Nanobody substitutions against an HPP family protein

The target is an HPP family protein from Methanosarcina, possibly a single domain of it: MNVSEIMSEGPVSIKEGEFVTHARQLMRDHFLRGLIVVDEGNRLVGMLNDQDIMNVTSTRSNVTVSGYARQSPTITPDMDVVKAAKLMVQSKQNRVPVVKSTTDRTVMGILSDVDILRNADLPRNVSKTIEAIMTKKS

The starting binder is a nanobody, numbered sequentially along its chain: QVQLVEYGGGSVQAGGYLRLSCVASGSSISPYAMGWYRQAPGKERELVASILSSGYTNYADSVKGRFTISRDNAKNTVYLQMNSLKPEDTAVYYCAAKYARSGGRKYWGQGTQVTVSS

Predicted complex (target, then binder):
Amino acid sequence: MNVSEIMSEGPVSIKEGEFVTHARQLMRDHFLRGLIVVDEGNRLVGMLNDQDIMNVTSTRSNVTVSGYARQSPTITPDMDVVKAAKLMVQSKQNRVPVVKSTTDRTVMGILSDVDILRNADLPRNVSKTIEAIMTKKS
Amino acid sequence: QVQLVEYGGGSVQAGGYLRLSCVASGSSISPYAMGWYRQAPGKERELVASILSSGYTNYADSVKGRFTISRDNAKNTVYLQMNSLKPEDTAVYYCAAKYARSGGRKYWGQGTQVTVSS
Repeated sequence: MNVSEIMSEGPVSIKEGEFVTHARQLMRDHFLRGLIVVDEGNRLVGMLNDQDIMNVTSTRSNVTVSGYARQSPTITPDMDVVKAAKLMVQSKQNRVPVVKSTTDRTVMGILSDVDILRNADLPRNVSKTIEAIMTKKS
Repeated sequence: QVQLVEYGGGSVQAGGYLRLSCVASGSSISPYAMGWYRQAPGKERELVASILSSGYTNYADSVKGRFTISRDNAKNTVYLQMNSLKPEDTAVYYCAAKYARSGGRKYWGQGTQVTVSS
């Protein structure tokens, strides 16, 4: 089973030149703790988390999200799900962006640890392996 | 909610070709990621090809260069062009749909038999 079979396409994202106040609005409106940051060509710039922008105190600020985007590990649609789960645990990420390829970082989707763990279509042996990986807290 | 029916299965000799169709009803396929899976006797069902709502395609290594997935949202149909068929391609082929914007459950067709004889 690969990432494309369980990932969510069209994740909520924000462009790097947009304001932190807009990012907060998107996170509230979509109940998100993290937000994908993209350039004008929908290529991955990074990930924004709620903790980073919660500390930005200006509500009238022209502060853009580009200064707060963190580098994120990425996965591809054809990557094996067990490999993706291992990468997520090793990097301590509960959500990772899915990009088209290692050389084309166009955002194709997002994969969350919850979506993997709750997927009913996983083979039982794969599901048990992923559960063991993701519940170890390492 | 979405219902899928596969067409175009049959028997062919090795080196031949077939084109499978998956016709959807009940809702548009536009918001769905679509895929073709196959299951040979005694084996687990495996992904053959997928096509995202964006049009991005993905193929199993065993079929790359021989099979082509496509979608026609206006006709509510997904296709699998299968060229250079081999006896190991013999299986029941299933169409599947997953709502593109969630990690939700797949909807499955009933399948169509493809038999490739040497």

All structures and binding outcomes here are computed predictions rather than measurements.

Step 1. L52N/S53Y/S54Y/Y56I, placed in the starting nanobody, shifts predicted binding sharply for the worse. In the parent sequence, these CDR2 residues meet a target loop and its surroundings: L52 packs against target M7 and E9, S53 hydrogen-bonds to E9, S54 grazes E9 and M108, and Y56 rests on P77, K100 and M108. The variant has no reliable modelled pose. Lost packing and crowding by two new tyrosines are both plausible causes, but the four substitutions cannot be judged separately.

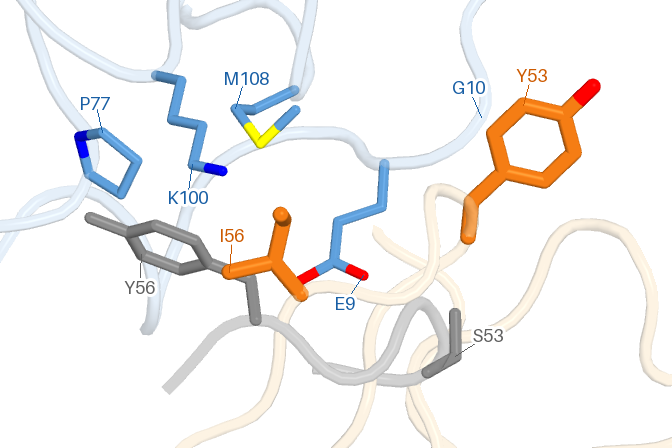
Y56I and S53Y near target E9, P77, K100 and M108, with old side chains in gray, new ones in orange and target residues in blue. Dashes in these pictures mark polar contacts in a single prediction; some don't hold up in repeat predictions, and the text doesn't count them.

Step 2. With A33H/S53Y/K98L/G103T in place, predicted binding is far weaker than for the parent sequence. Before the change, A33 in CDR1 only brushes target E9, to which S53 is hydrogen-bonded. In CDR3, K98 lies against target E5 and I6 and bonds to the M7 backbone, while the G103 backbone bonds to target S8. No dependable pose emerges for the variant. Leucine cannot replace lysine's side-chain hydrogen bond, though any of the four changes could contribute.

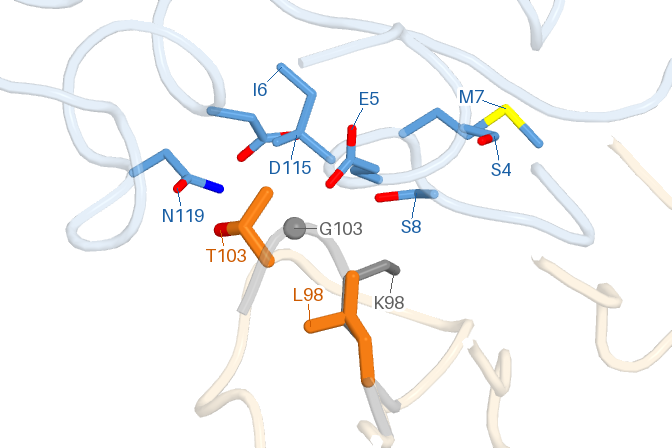
G103T and K98L laid onto the parent pose, near target E5, I6, M7 and S8.

Step 3. Under L52S, predicted affinity for the target goes down. The CDR2 leucine covers target M7 and E9, and with serine the placement of the binder becomes uncertain. Methionine and the carbon stem of glutamate offer nonpolar surface, which a short, polar serine is probably unable to cover.

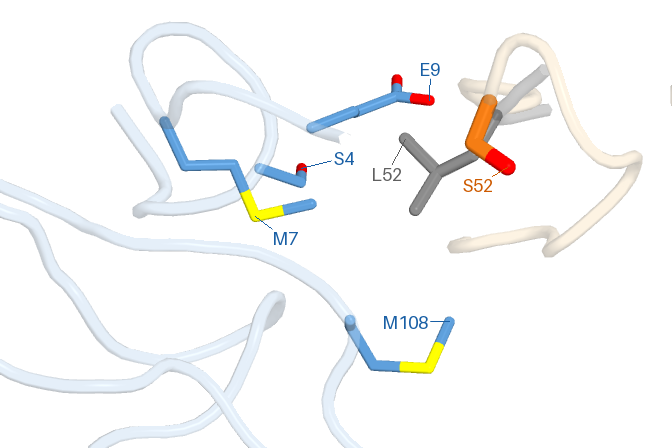
L52S beside target S4, M7, E9 and M108.

Step 4. The S50F variant, built from the parent sequence, is predicted to be the stronger binder. S50 in CDR2 hardly reaches target S4, whereas F50 packs against both S4 and E5 in a target helix. Binder N58 also gains a hydrogen bond to S4. The ring appears to fill space that serine leaves open, and may steady the neighboring polar contact. S50F is carried forward into the parent sequence.

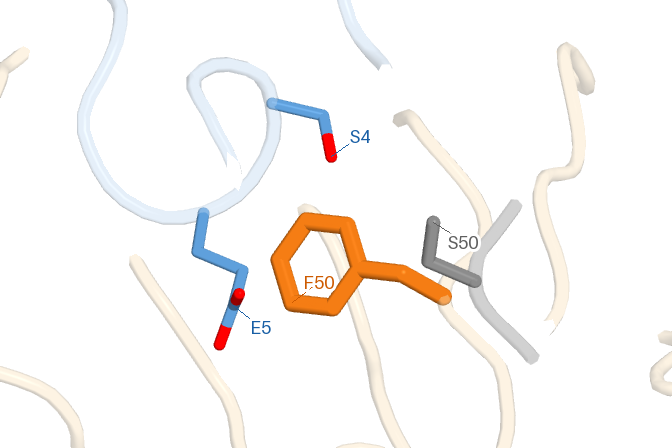
S50F beside target S4 and E5.

Step 5. Once G103L is made, the binder is expected to grip the target more loosely than the parent sequence does. The backbone hydrogen bond from G103 to target S8 gives way to leucine packing against target D115, and binder R101 picks up contact with target G10. The added contacts seem a poor trade. Glycine may allow a CDR3 shape that leucine disfavors, and a charged aspartate is an unrewarding partner for a hydrocarbon side chain.

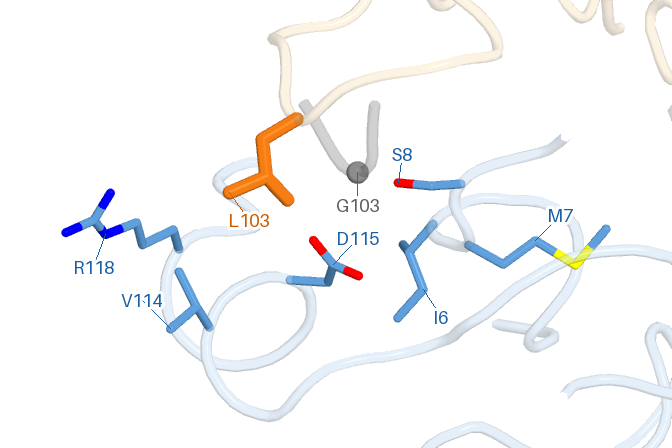
G103L near target M7, S8, D115 and R118.

Step 6. N58S/S102D/G103F/G104S gives a binder predicted to be looser than the parent sequence. S58 loses the asparagine's hydrogen bond to target S4. S102 skims target M7 and S8, D102 skims only S8, and position 104 makes no lasting contact either way. F103 spreads over target D115, R118 and N119 but gives up the backbone bond to S8. This echoes step 5, although the loss at position 58 or the added negative charge could matter as much.

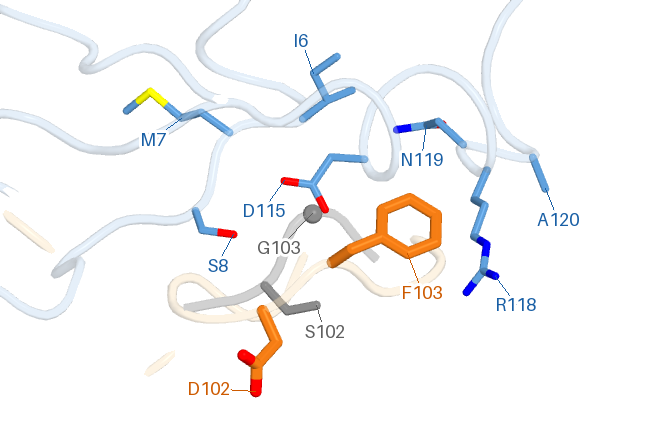
G103F and S102D near target M7, S8, D115, R118 and N119.

Step 7. K98S, introduced into the parent sequence, shifts predicted binding very unfavorably. The CDR3 lysine lays its long chain along target E5 and I6 and hydrogen-bonds to the M7 backbone. With serine, the complex cannot be modelled with confidence. Serine is presumably too short for either job, and it removes a positive charge beside an acidic stretch of the target. The leucine in step 2 likewise lacks that charged tip.

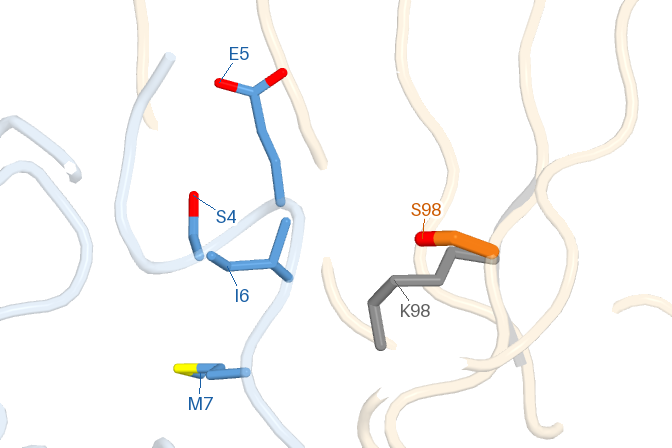
K98S laid onto the parent pose, beside target S4, E5, I6 and M7.

Step 8. With A33R in place, computed binding is much weaker than for the parent sequence. Where alanine scarcely meets target E9, arginine forms a salt bridge with it and hydrogen-bonds to the backbone of target S4, E5 and M7. However, binder K98 loses its packing on E5 and its bond to M7, and binder N58 loses its bond to S4. Arginine seems to intrude on a site that lysine already serves, so attractive new bonds come at the expense of established ones.

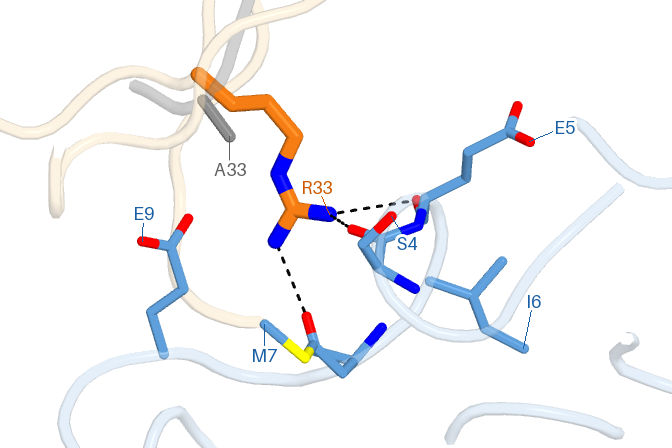
A33R among target S4, E5, M7 and E9.

Step 9. Under Y56T, modelled affinity drops. The CDR2 tyrosine spans target P77, K100 and M108, while threonine reaches only M108, and the binder shifts on the target. Binder K106 and W108 now pack against target E5, but Y37 loses its hydrogen bond to that residue, and L47 and F50 lose their packing on it. The broad ring probably helps set the orientation of the whole nanobody.

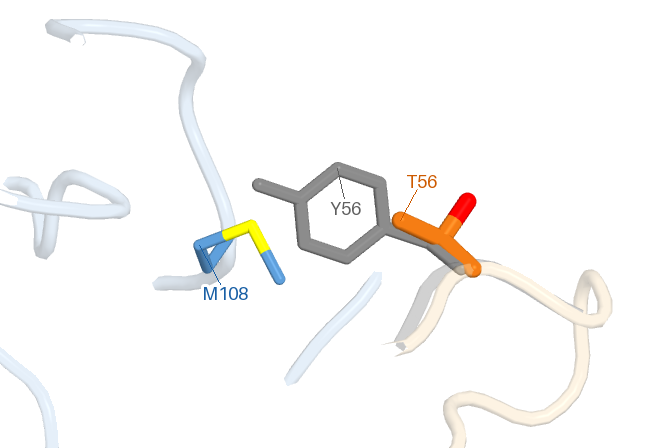
Y56T beside target M108, with the old binder laid onto the new pose.

Step 10. The G104P variant is predicted to be neither stronger nor weaker than the parent sequence. G104 in CDR3 has no persistent target contact. Proline packs against target I6, D115 and N119, while binder K106 loses its packing on target D121. The gain and loss may cancel, and the substitution is not kept.

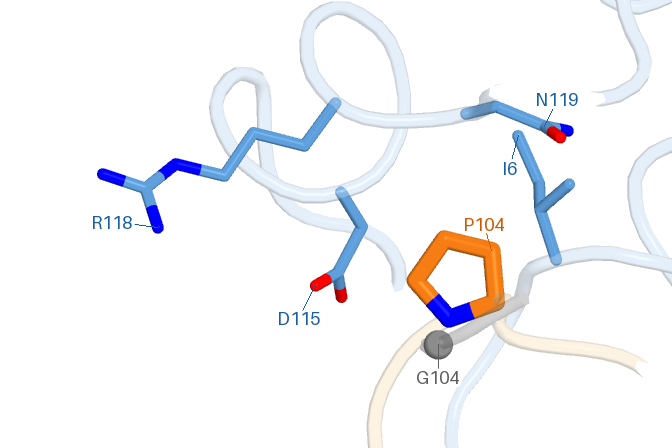
G104P near target I6, D115, R118 and N119.

Step 11. Once S53R is made, the binder is predicted to hold the target less tightly than the parent sequence does. S53 hydrogen-bonds to target E9 through both backbone and side chain. Arginine keeps the backbone bond, but its side chain merely lies against E9, with no salt bridge. A backbone bond from binder S54 to E9 also disappears. A short hydroxyl apparently suits the geometry here better than a long side chain of complementary charge.

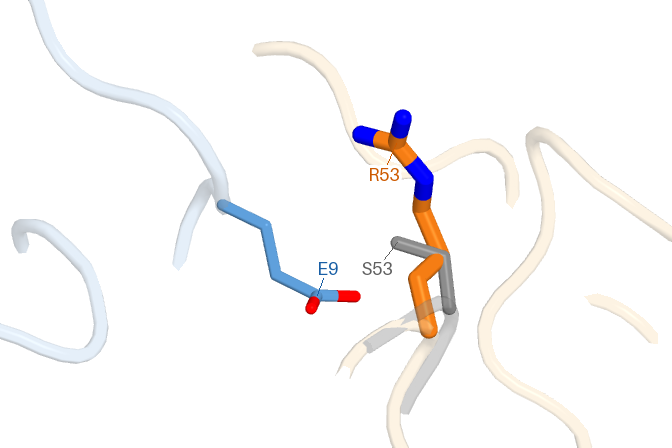
S53R beside target E9.

Step 12. K106Y yields a binder predicted to be tighter than the parent sequence. In CDR3, K106 packs against target D121 and bonds to it through the backbone. Tyrosine retains both contacts and adds a hydrogen bond to the backbone of target E5. It likely helps by linking two parts of the target surface, with its ring supplying packing and its hydroxyl the new bond. K106Y joins S50F in the parent sequence.

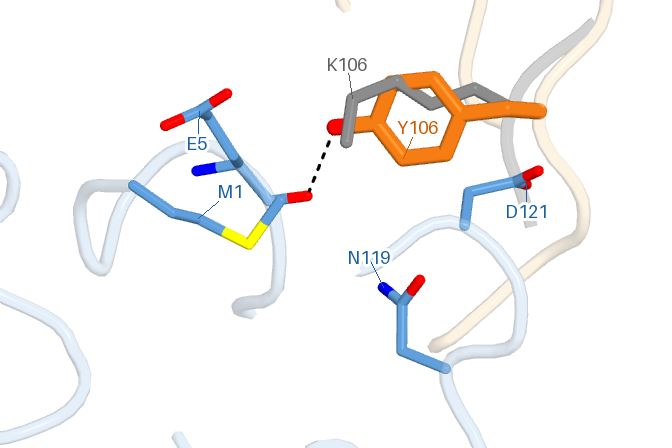
K106Y near target M1, E5, N119 and D121.

Step 13. F50T, placed in the parent sequence, moves predicted binding in an unfavorable direction. Phenylalanine's packing on target S4 and E5 dwindles to a glancing contact, and binder N58 loses its hydrogen bond to S4. This essentially reverses step 4. With both serine and threonine faring worse than phenylalanine, the position appears to need enough bulk to reach the helix.

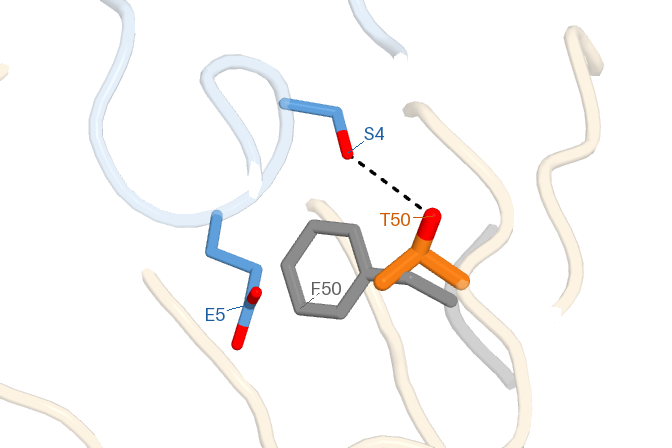
F50T beside target S4 and E5.

Step 14. With I29L/S54N/T57P/G104K in place, predicted binding is stronger than for the parent sequence. Positions 29 in CDR1 and 57 in CDR2 have no sustained target contact before or after. N54 gives up serine's backbone bond to target E9 and only grazes E9 and M108. K104 lightly meets target D115, and binder Y56 loses its packing on target P77. These contacts do not explain the gain. Loop stiffening by proline or attraction between lysine and aspartate might contribute, but neither is tested alone. All four substitutions are carried forward.

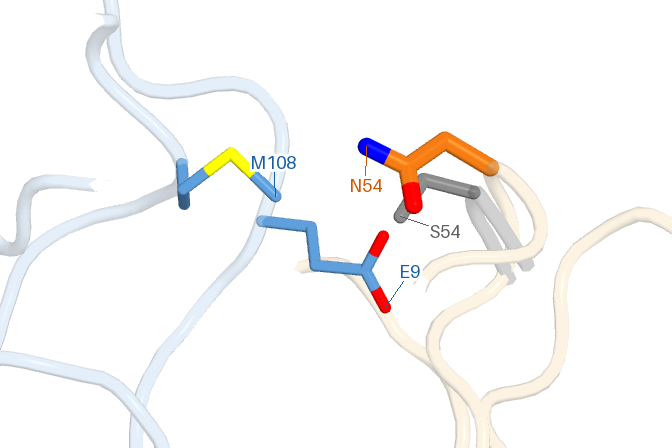
S54N near target E9 and M108.

Step 15. Under R101F, predicted affinity falls steeply. R101 in CDR3 makes only faint contact with target S8, E9 and G10, yet the phenylalanine variant has no trustworthy pose. Such light contacts do not account for so large a loss. Arginine may provide favorable charge near E9 or support the shape of CDR3.

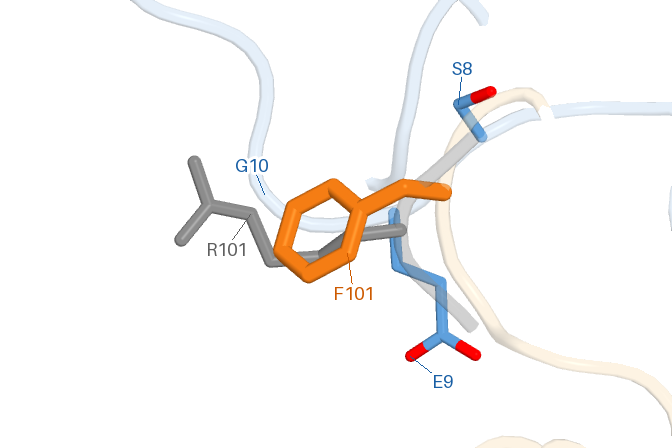
R101F laid onto the parent pose, near target S8, E9 and G10.

The best design overall comes from step 14 and carries I29L/S50F/S54N/T57P/G104K/K106Y. It has a confidently modelled interface and is predicted to bind far better than the starting nanobody.

Final sequence: QVQLVEYGGGSVQAGGYLRLSCVASGSSLSPYAMGWYRQAPGKERELVAFILSNGYPNYADSVKGRFTISRDNAKNTVYLQMNSLKPEDTAVYYCAAKYARSGKRYYWGQGTQVTVSS

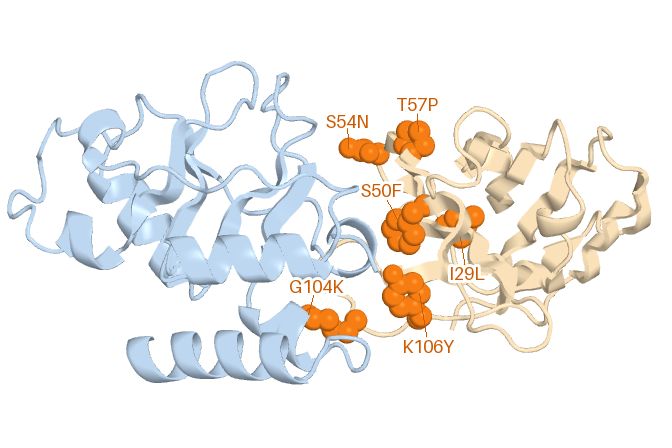
The whole final complex, with the target in pale blue, the binder in pale orange and side chains that differ from the start as orange spheres.

The predictions favor a binder that wraps the target's S4–E5 helix and the following M7–E9 loop. Target E5 is held by framework Y37 and L47, together with F50, K98 and Y106, while binder N58 hydrogen-bonds to target N2 and S4. Along the loop, binder K98 bonds to the M7 backbone, S53 and the A100 backbone bond to E9, and the S102 backbone bonds to S8. Binder Y56 extends the interface to target K100 and M108.

The preferred binder side chains are aromatic at 50 and 56, nonpolar at 52, and tyrosine at 106, where a hydroxyl can reach the target backbone. Positions 98 and 101 do best with their long, basic residues, while 33, 53 and 103 do best staying small. Position 104 is more permissive. The predictions disfavor shrinking the packing residues, adding bulk at 103, and placing arginine at 33 or 53 to pair with target E9, since new contacts there displace ones the interface already has.